# Designing a nanobody against a bacterial replication protein

The target, a bacterial replication protein or one domain of it: MTDVDNQKQDGRVRNWSWIVYPDSAPENWRSILDETGEKWIESPLHDKDINETTNEIKKPHWHIIVSFKNKKSYEQALDIAKPLHSPDPI

The starting binder, a 126-residue nanobody: DVQLVESGGGLVQAGGSLRVSCAASGRTSDILAMGWFRQAPGKEREFVAAINLRDGSTYYADSVKGRFTISRDSAKNTVYLQMNSLKPEDTAVYYCAAMDGYAGDFYYYRLLYNYWGQGTQVTVSS

The predicted pose of the binder on its target:
Amino acid sequence: MTDVDNQKQDGRVRNWSWIVYPDSAPENWRSILDETGEKWIESPLHDKDINETTNEIKKPHWHIIVSFKNKKSYEQALDIAKPLHSPDPI
Amino acid sequence: DVQLVESGGGLVQAGGSLRVSCAASGRTSDILAMGWFRQAPGKEREFVAAINLRDGSTYYADSVKGRFTISRDSAKNTVYLQMNSLKPEDTAVYYCAAMDGYAGDFYYYRLLYNYWGQGTQVTVSS
Repeated sequence: MTDVDNQKQDGRVRNWSWIVYPDSAPENWRSILDETGEKWIESPLHDKDINETTNEIKKPHWHIIVSFKNKKSYEQALDIAKPLHSPDPI
Repeated sequence: DVQLVESGGGLVQAGGSLRVSCAASGRTSDILAMGWFRQAPGKEREFVAAINLRDGSTYYADSVKGRFTISRDSAKNTVYLQMNSLKPEDTAVYYCAAMDGYAGDFYYYRLLYNYWGQGTQVTVSS
């Protein structure tokens, strides 16, 4: 379900997603998101997901979605991911 | 930017069926998904169903699974909600909604929907 993403579009969109890892994110990562002033959603911790290519358990992680007031480009969304030490946004 | 117009609401007896439609116009190329929410008097607007316009995946609230079907006509930028086996509890204003961007598995969150229609009344009598 994550293969449909905004980074393949040629336009800007309001909803962007990325993953936050507890073992690499700063302790204040939620405060970092709160300081953006944008609405955002956090999933429950995913700690049992399977990588179907390797058949190994994925690292524990949360899925984060930010719903920006204004459309954002991939590069603008990437700026949010960097302080969280997250992979590229979707 | 994007305009959503619902149609097809009305009065129907319990056990009956009704089909509501939502036509999208304007800058529709960025829309990832369209869906339906409903609001009964005195209640919060609640998720009903959604469809991902890129891959056709569908999502339903538990209360409507097996009774409602969301579908699309991508040539006409139209989404339909076929409502079967209607109950008085389904009485509500039904709102069409659309989102641009990614939703993960969270199609049920109102927060992610950026465009809304005016609503169409569905009344199910006993």

The site spans target strands bearing Asn15, Ser17, Trp40 to Glu42, His63, Ile65 and Ser67. Loops contribute Gly11 to Arg14, Lys39, Ser43, His46, Lys71 and Ile90, and a helix adds Lys8.

All structures and effects on binding here are a model's informed guesses, not measurements. Numbering is sequential along each chain and follows no antibody scheme. Each design makes substitutions in the reference, meaning the best binder so far.

## 1. S29F and L111F

Ser29 lies in the binder's CDR1 loop and Leu111 in CDR3. The starting design has no reliable placement on the target, so their contacts are unknown. The variant is predicted to engage the target more strongly and becomes the reference.

Phe29 rests against target Gln9, and Phe111 against Lys39, Ile41 and Ser67. The added aromatic surface may anchor the loops, though we cannot credit either ring separately.

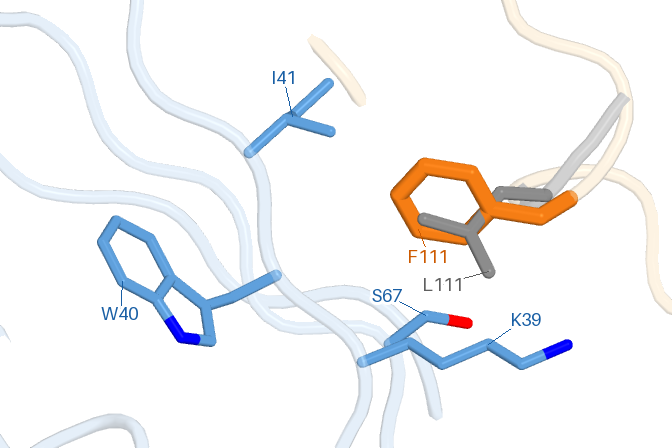
L111F beside target Lys39, Trp40, Ile41 and Ser67, with the old side chain gray, the new one orange and target residues blue. In every panel, a dashed line is a polar contact in that particular model; some don't hold up in repeat predictions, and the text doesn't count them.

## 2. Y102K, A103I, F106L and L112V

In CDR3, Tyr102 grazes target Asn15 and Ser17, Ala103 grazes Ile65, and Phe106 lies against Ile41, Ser43, His63 and Ile65. Leu112 touches Ile65 and hydrogen-bonds through its backbone to Asn15. For predicted binding, the set is highly detrimental.

The model cannot place this variant reliably. Smaller side chains at 106 and 112 may loosen the packing, but the other substitutions could also be responsible.

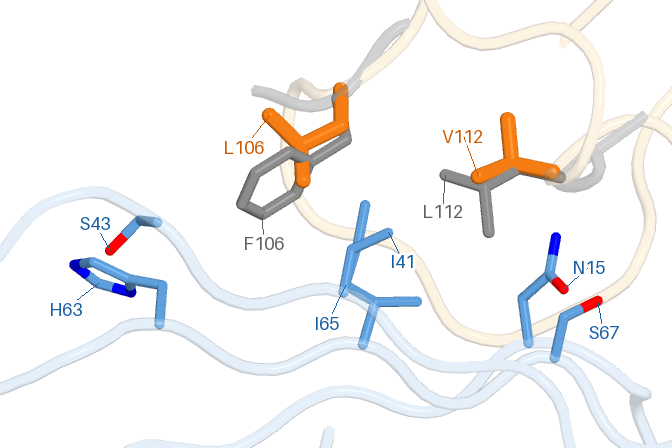
F106L and L112V, overlaid on the reference pose, near target Asn15, Ile41, His63 and Ile65.

## 3. Y109S

Tyr109 in CDR3 leans on target Ile41. The serine variant probably binds worse, according to the model, and is set aside.

Its position on the target becomes uncertain. Serine is presumably too small and polar to cover isoleucine as a ring does.

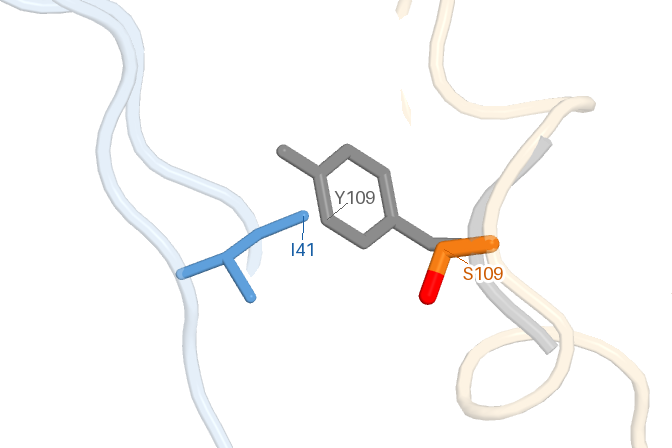
Y109S, overlaid on the reference pose, beside target Ile41.

## 4. Y102R

Binder Tyr102 makes only light contact with target Asn15 and Ser17. Of the reference and Y102R, the better predicted binder is the reference, by far.

No dependable pose emerges, and the light contacts hardly explain so large a loss. Positive charge may be unwelcome at a site containing Arg12 and Arg14, which would also fit the lysine in design 2.

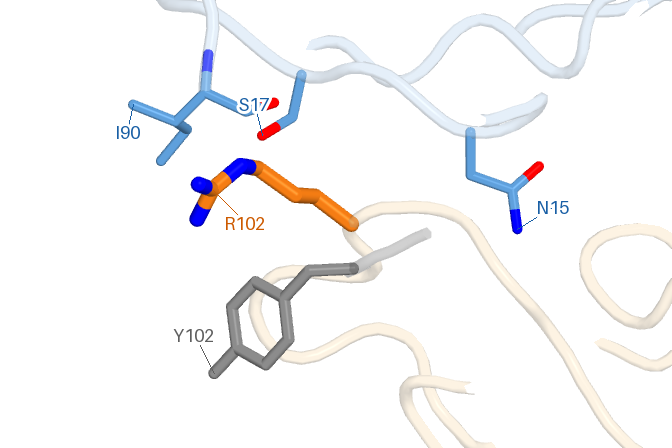
Y102R, overlaid on the reference pose, near target Asn15, Ser17 and Ile90.

## 5. D30M, F106L, Y109T and Y115H

Asp30 in CDR1 touches target Val13 and sits near the like-charged Asp10. In CDR3, Phe106 and Tyr109 share target Ile41, and Tyr115 hydrogen-bonds to Arg14. The variant is expected to engage the target less strongly than the reference.

The complex is now poorly defined. Any relief of charge repulsion may be outweighed by shrinking the aromatic side chains.

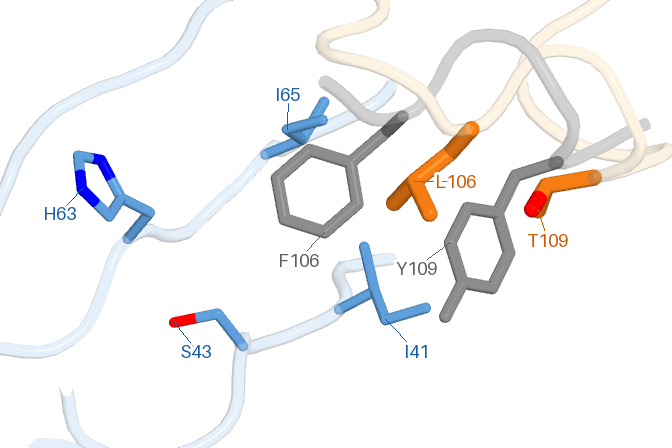
F106L and Y109T with target Ile41, Ser43, His63 and Ile65.

## 6. D30N

This substitution removes the charge of binder Asp30, near target Asp10 and Val13, while keeping its shape. For computed binding, D30N is roughly neutral, so the reference stands.

Asn30 keeps the Val13 contact and hydrogen-bonds to the Asp10 backbone. The chemistry looks better, but this loop contact apparently counts for little.

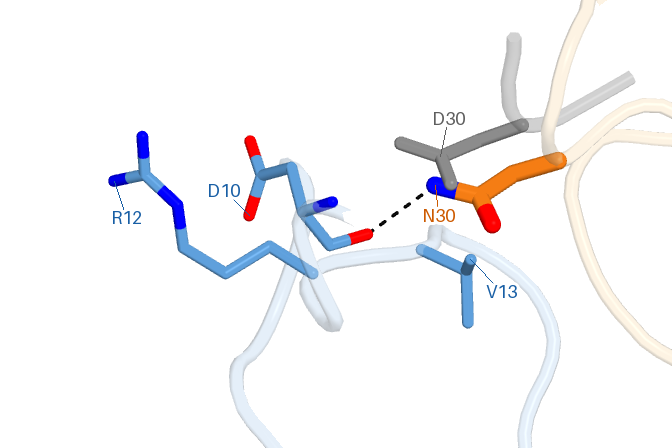
D30N beside target Asp10, Arg12 and Val13.

## 7. G101L

Gly101 in CDR3 brushes target Val13 and Asn15. The model suggests that the leucine variant binds worse, and we keep glycine.

The variant has no settled position. There may be no room for leucine, or the loop may need glycine's backbone freedom.

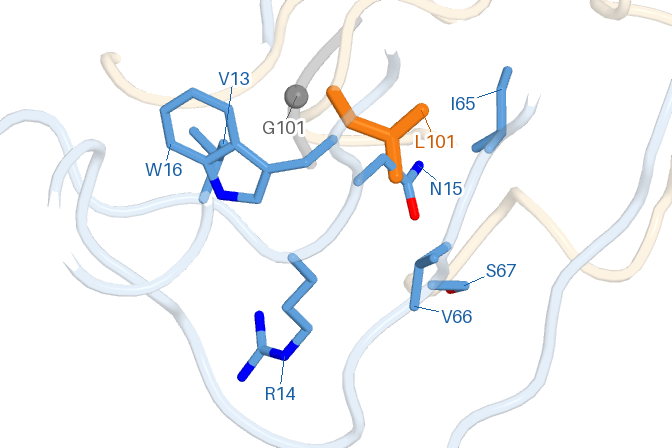
G101L, overlaid on the reference pose, near target Val13, Arg14, Asn15 and Ile65.

## 8. L112T

Binder Leu112 contacts target Ile65 and bonds through its backbone to Asn15. Between L112T and the reference, the prediction favors the reference.

The pose becomes unreliable. Threonine could still make a backbone hydrogen bond, so the likelier cause is a shorter, more polar side chain against Ile65.

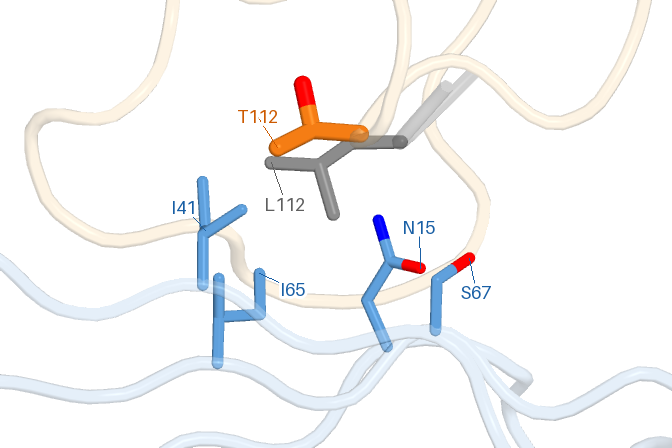
L112T with target Asn15, Ile41, Ile65 and Ser67.

## 9. F29W and L112F

Both substitutions enlarge hydrophobic binder residues: Phe29, on target Gln9, and Leu112, by Asn15 and Ile65. The variant is predicted to engage the target far less strongly than the reference.

The model finds no convincing arrangement. A rigid ring may overfill the space at 112, although tryptophan could share the blame.

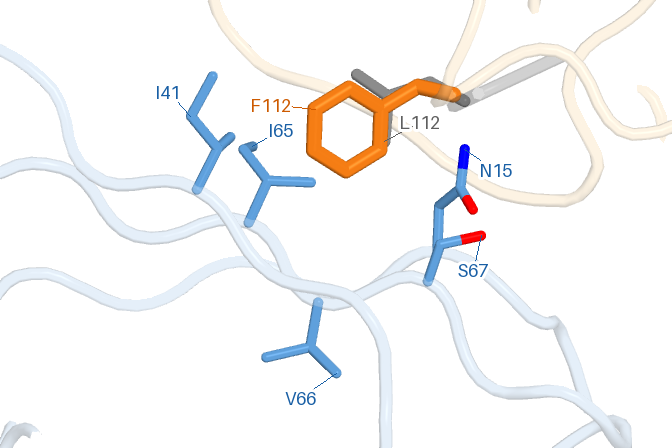
L112F with target Asn15, Ile41, Ile65 and Ser67.

## 10. G101P and L112A

Binder Gly101 skims target Val13 and Asn15, while Leu112 meets Asn15 and Ile65. For modelled binding, this pair is severely detrimental.

Placement is uncertain. Proline restricts the backbone and alanine removes most of leucine's packing surface, and either could matter, given designs 7 and 8.

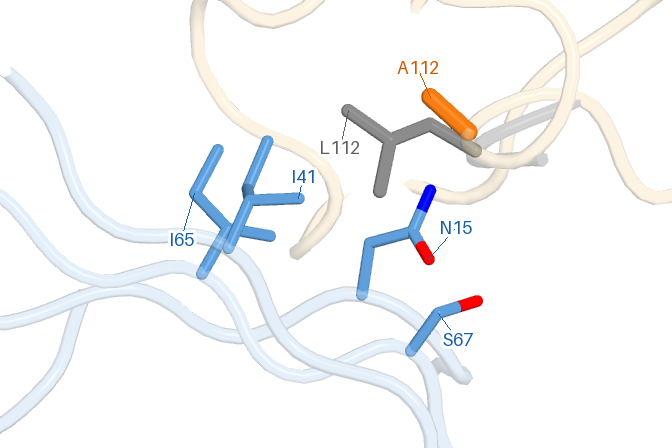
L112A, overlaid on the reference pose, near target Asn15, Ile41, Ile65 and Ser67.

## 11. F29S, D30N, G104T and F111E

In CDR1, Phe29 touches target Gln9, and Asp30 lies by Asp10 and Val13. In CDR3, Gly104 grazes Ile65, and Phe111 covers Lys39, Ile41 and Ser67. The prediction is that this variant probably binds worse, so it is dropped.

It lacks a trustworthy pose. D30N alone is neutral, which points toward Thr104 or the loss of the phenylalanines introduced in design 1.

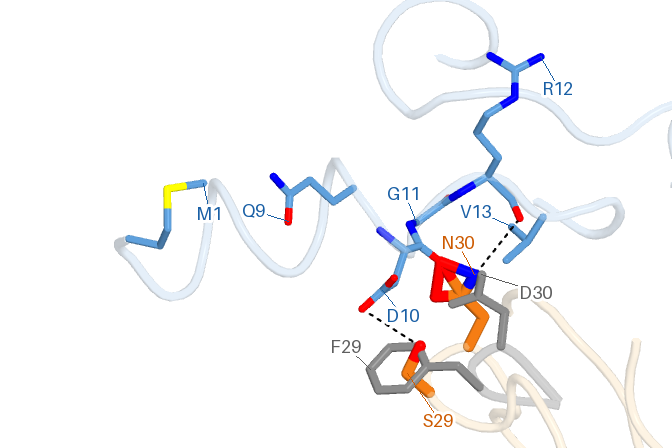
D30N and F29S near target Gln9, Asp10, Arg12 and Val13.

## 12. F29P, G101E, F106Y and Y109F

Binder Phe29 contacts target Gln9, and Gly101 skirts Val13 and Asn15. Phe106 and Tyr109, both on target Ile41, exchange ring types. Of the two designs, the reference is the much better predicted binder.

The variant cannot be positioned with confidence. Replacing Gly101 is a plausible cause, so we cannot judge the subtler ring exchanges.

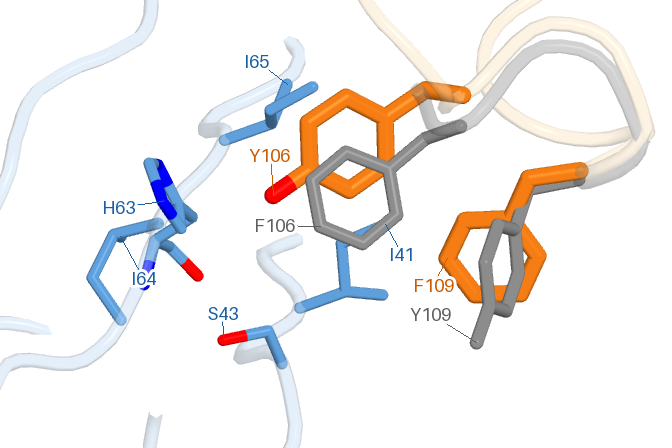
F106Y and Y109F, overlaid on the reference pose, near target Ile41, Ser43, His63 and Ile65.

## 13. F106T

Binder Phe106 spreads across target Ile41, Ser43, His63 and Ile65. The threonine variant is computed to engage the target much less strongly than the reference.

No clear pose survives. This substitution isolates position 106 and suggests that a broad nonpolar side chain is needed to cover the target's isoleucines.

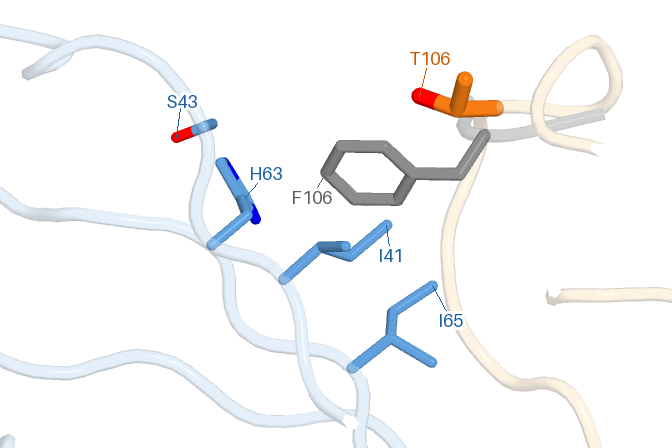
F106T, overlaid on the reference pose, with target Ile41, Ser43, His63 and Ile65.

## 14. G104F

Gly104 in CDR3 only just reaches target Ile65. For predicted binding, G104F is beneficial, and the variant becomes the reference.

Phe104 lies against target His46 and His63. Its ring probably fills vacant space and packs well with their flat side chains. Unlike Gly101, this glycine has room beside it for a large residue, it seems.

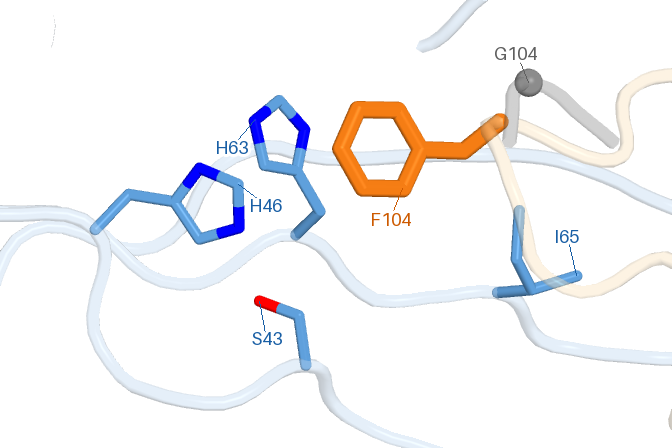
G104F with target Ser43, His46, His63 and Ile65.

## 15. F104L and F106L

Binder Phe104 contacts target His46 and His63, while Phe106 now meets Ile41, Glu42, Ser43 and Ile65. By the model's estimate, the double leucine variant binds far worse.

Its placement is unresolved. Leucine preserves hydrophobicity, so ring size or flatness likely matters at one or both positions.

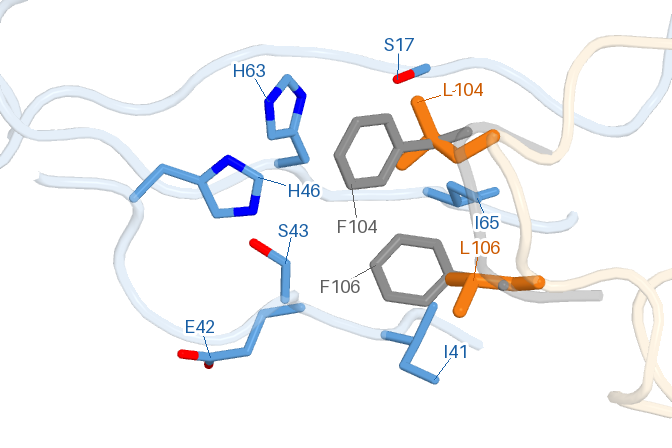
F104L and F106L near target Ile41, Ser43, His46, His63 and Ile65.

## 16. R110E and N114H

In CDR3, Arg110 has no persistent target contact, and Asn114 rests on target Arg14. Of the reference and the variant, the better predicted binder is the variant, and both substitutions carry forward.

His114 keeps the Arg14 contact and adds a hydrogen bond to Ser67. Glu110 makes no lasting contact, but its charge may suit the site's basic residues. Either change could account for the gain.

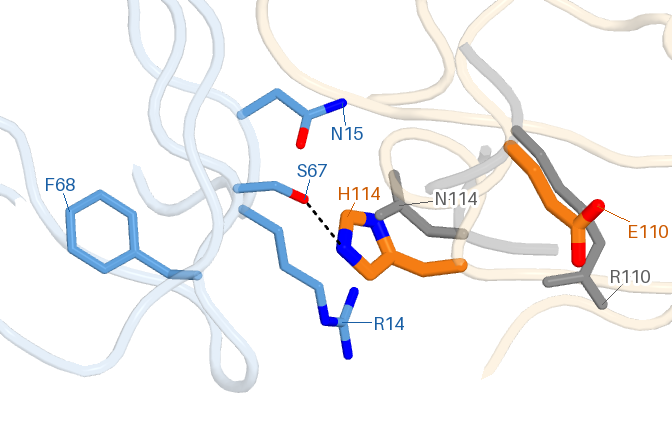
N114H and R110E, with target Arg14, Asn15, Ser67 and Phe68.

## 17. F29S and F104S

Binder Phe29 now merely brushes target Gln7, while Phe104 lies against His46 and His63. The variant is expected to engage the target less strongly, so both rings stay.

Ser29 has no consistent contact, and Ser104 only grazes Ile65. Lost histidine packing is the likelier cause, in line with design 14.

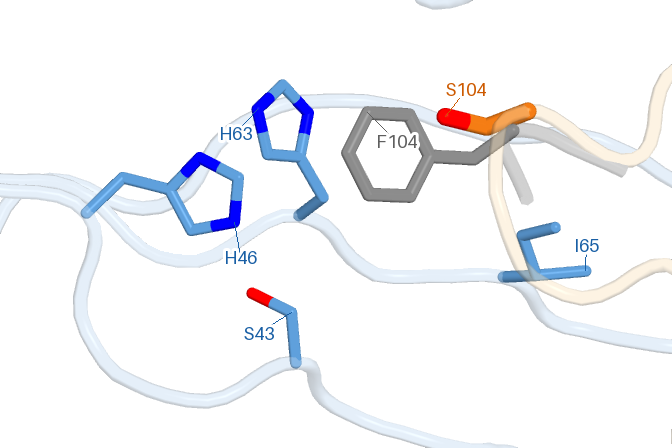
F104S with target Ser43, His46, His63 and Ile65.

## 18. L32N, D55G, Y102E and Y108G

Leu32 in CDR1, Asp55 in CDR2 and Tyr108 in CDR3 make no sustained target contact. Tyr102 now shares a backbone-to-backbone hydrogen bond with target Asn15 and touches Ser17 and Ile90. For computed binding, the set is beneficial, and all four are adopted.

Glu102 retains those contacts and adds another hydrogen bond from its backbone to Asn15, while binder Phe104 gains contact with Ile65. The other new residues stay off the target. Negative charge at 102 may help, given designs 2 and 4, but the glutamate is not tested alone.

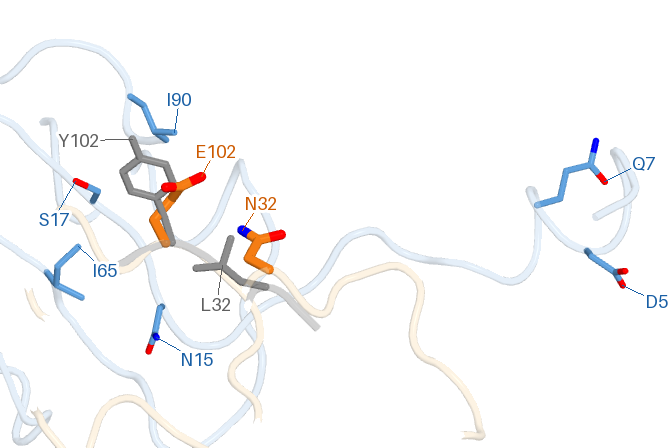
Y102E and L32N, with target Asp5, Gln7, Asn15, Ser17, Ile65 and Ile90.

## What the target wants

Design 18 is the best overall, with far better predicted binding than the start and an interface modelled with moderate confidence. It combines S29F, L32N, D55G, Y102E, G104F, Y108G, R110E, L111F and N114H.

Its sequence: DVQLVESGGGLVQAGGSLRVSCAASGRTFDINAMGWFRQAPGKEREFVAAINLRGGSTYYADSVKGRFTISRDSAKNTVYLQMNSLKPEDTAVYYCAAMDGEAFDFYGYEFLYHYWGQGTQVTVSS

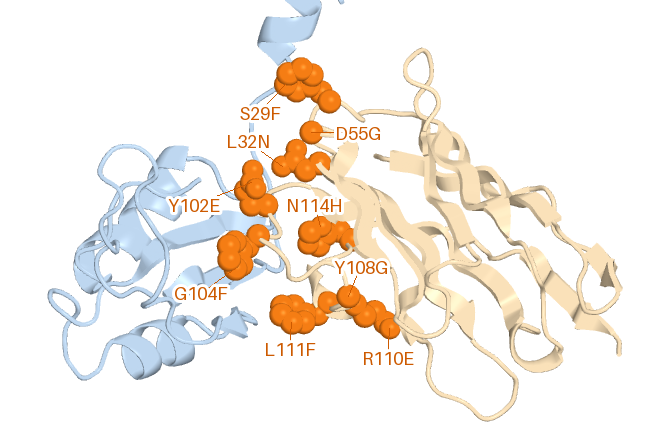
The final complex, with the target pale blue, the binder pale orange and side chains that differ from the start as orange spheres.

The predictions favor a CDR3 that covers the target's strands with aromatic and nonpolar side chains. Binder Phe106 spans target Ile41 and Ile65, Phe104 reaches His46, His63 and Ile65, Tyr109 and Phe111 cover Ile41, and Leu112 fits against Ile65. Single substitutions support the choices at 104, 106, 109 and 112, whereas Phe111 is tested only alongside other changes.

Polar contacts accompany this packing. Target Asn15 hydrogen-bonds to the backbones of binder Asp100, Glu102 and Leu112, and His114 bonds to Asn15 and Ser67. Target Arg14 forms a salt bridge with Asp100 and a hydrogen bond with Tyr115, and target Lys71 pairs with framework Asp1. Neither of these aspartates is varied, so their importance is untested.

The predictions also favor keeping glycine at 101, and accept glutamate at 102 and 110. They argue against positive charge at 102, small polar residues at 106, 109 or 112, and trading the rings at 104 and 106 for leucines.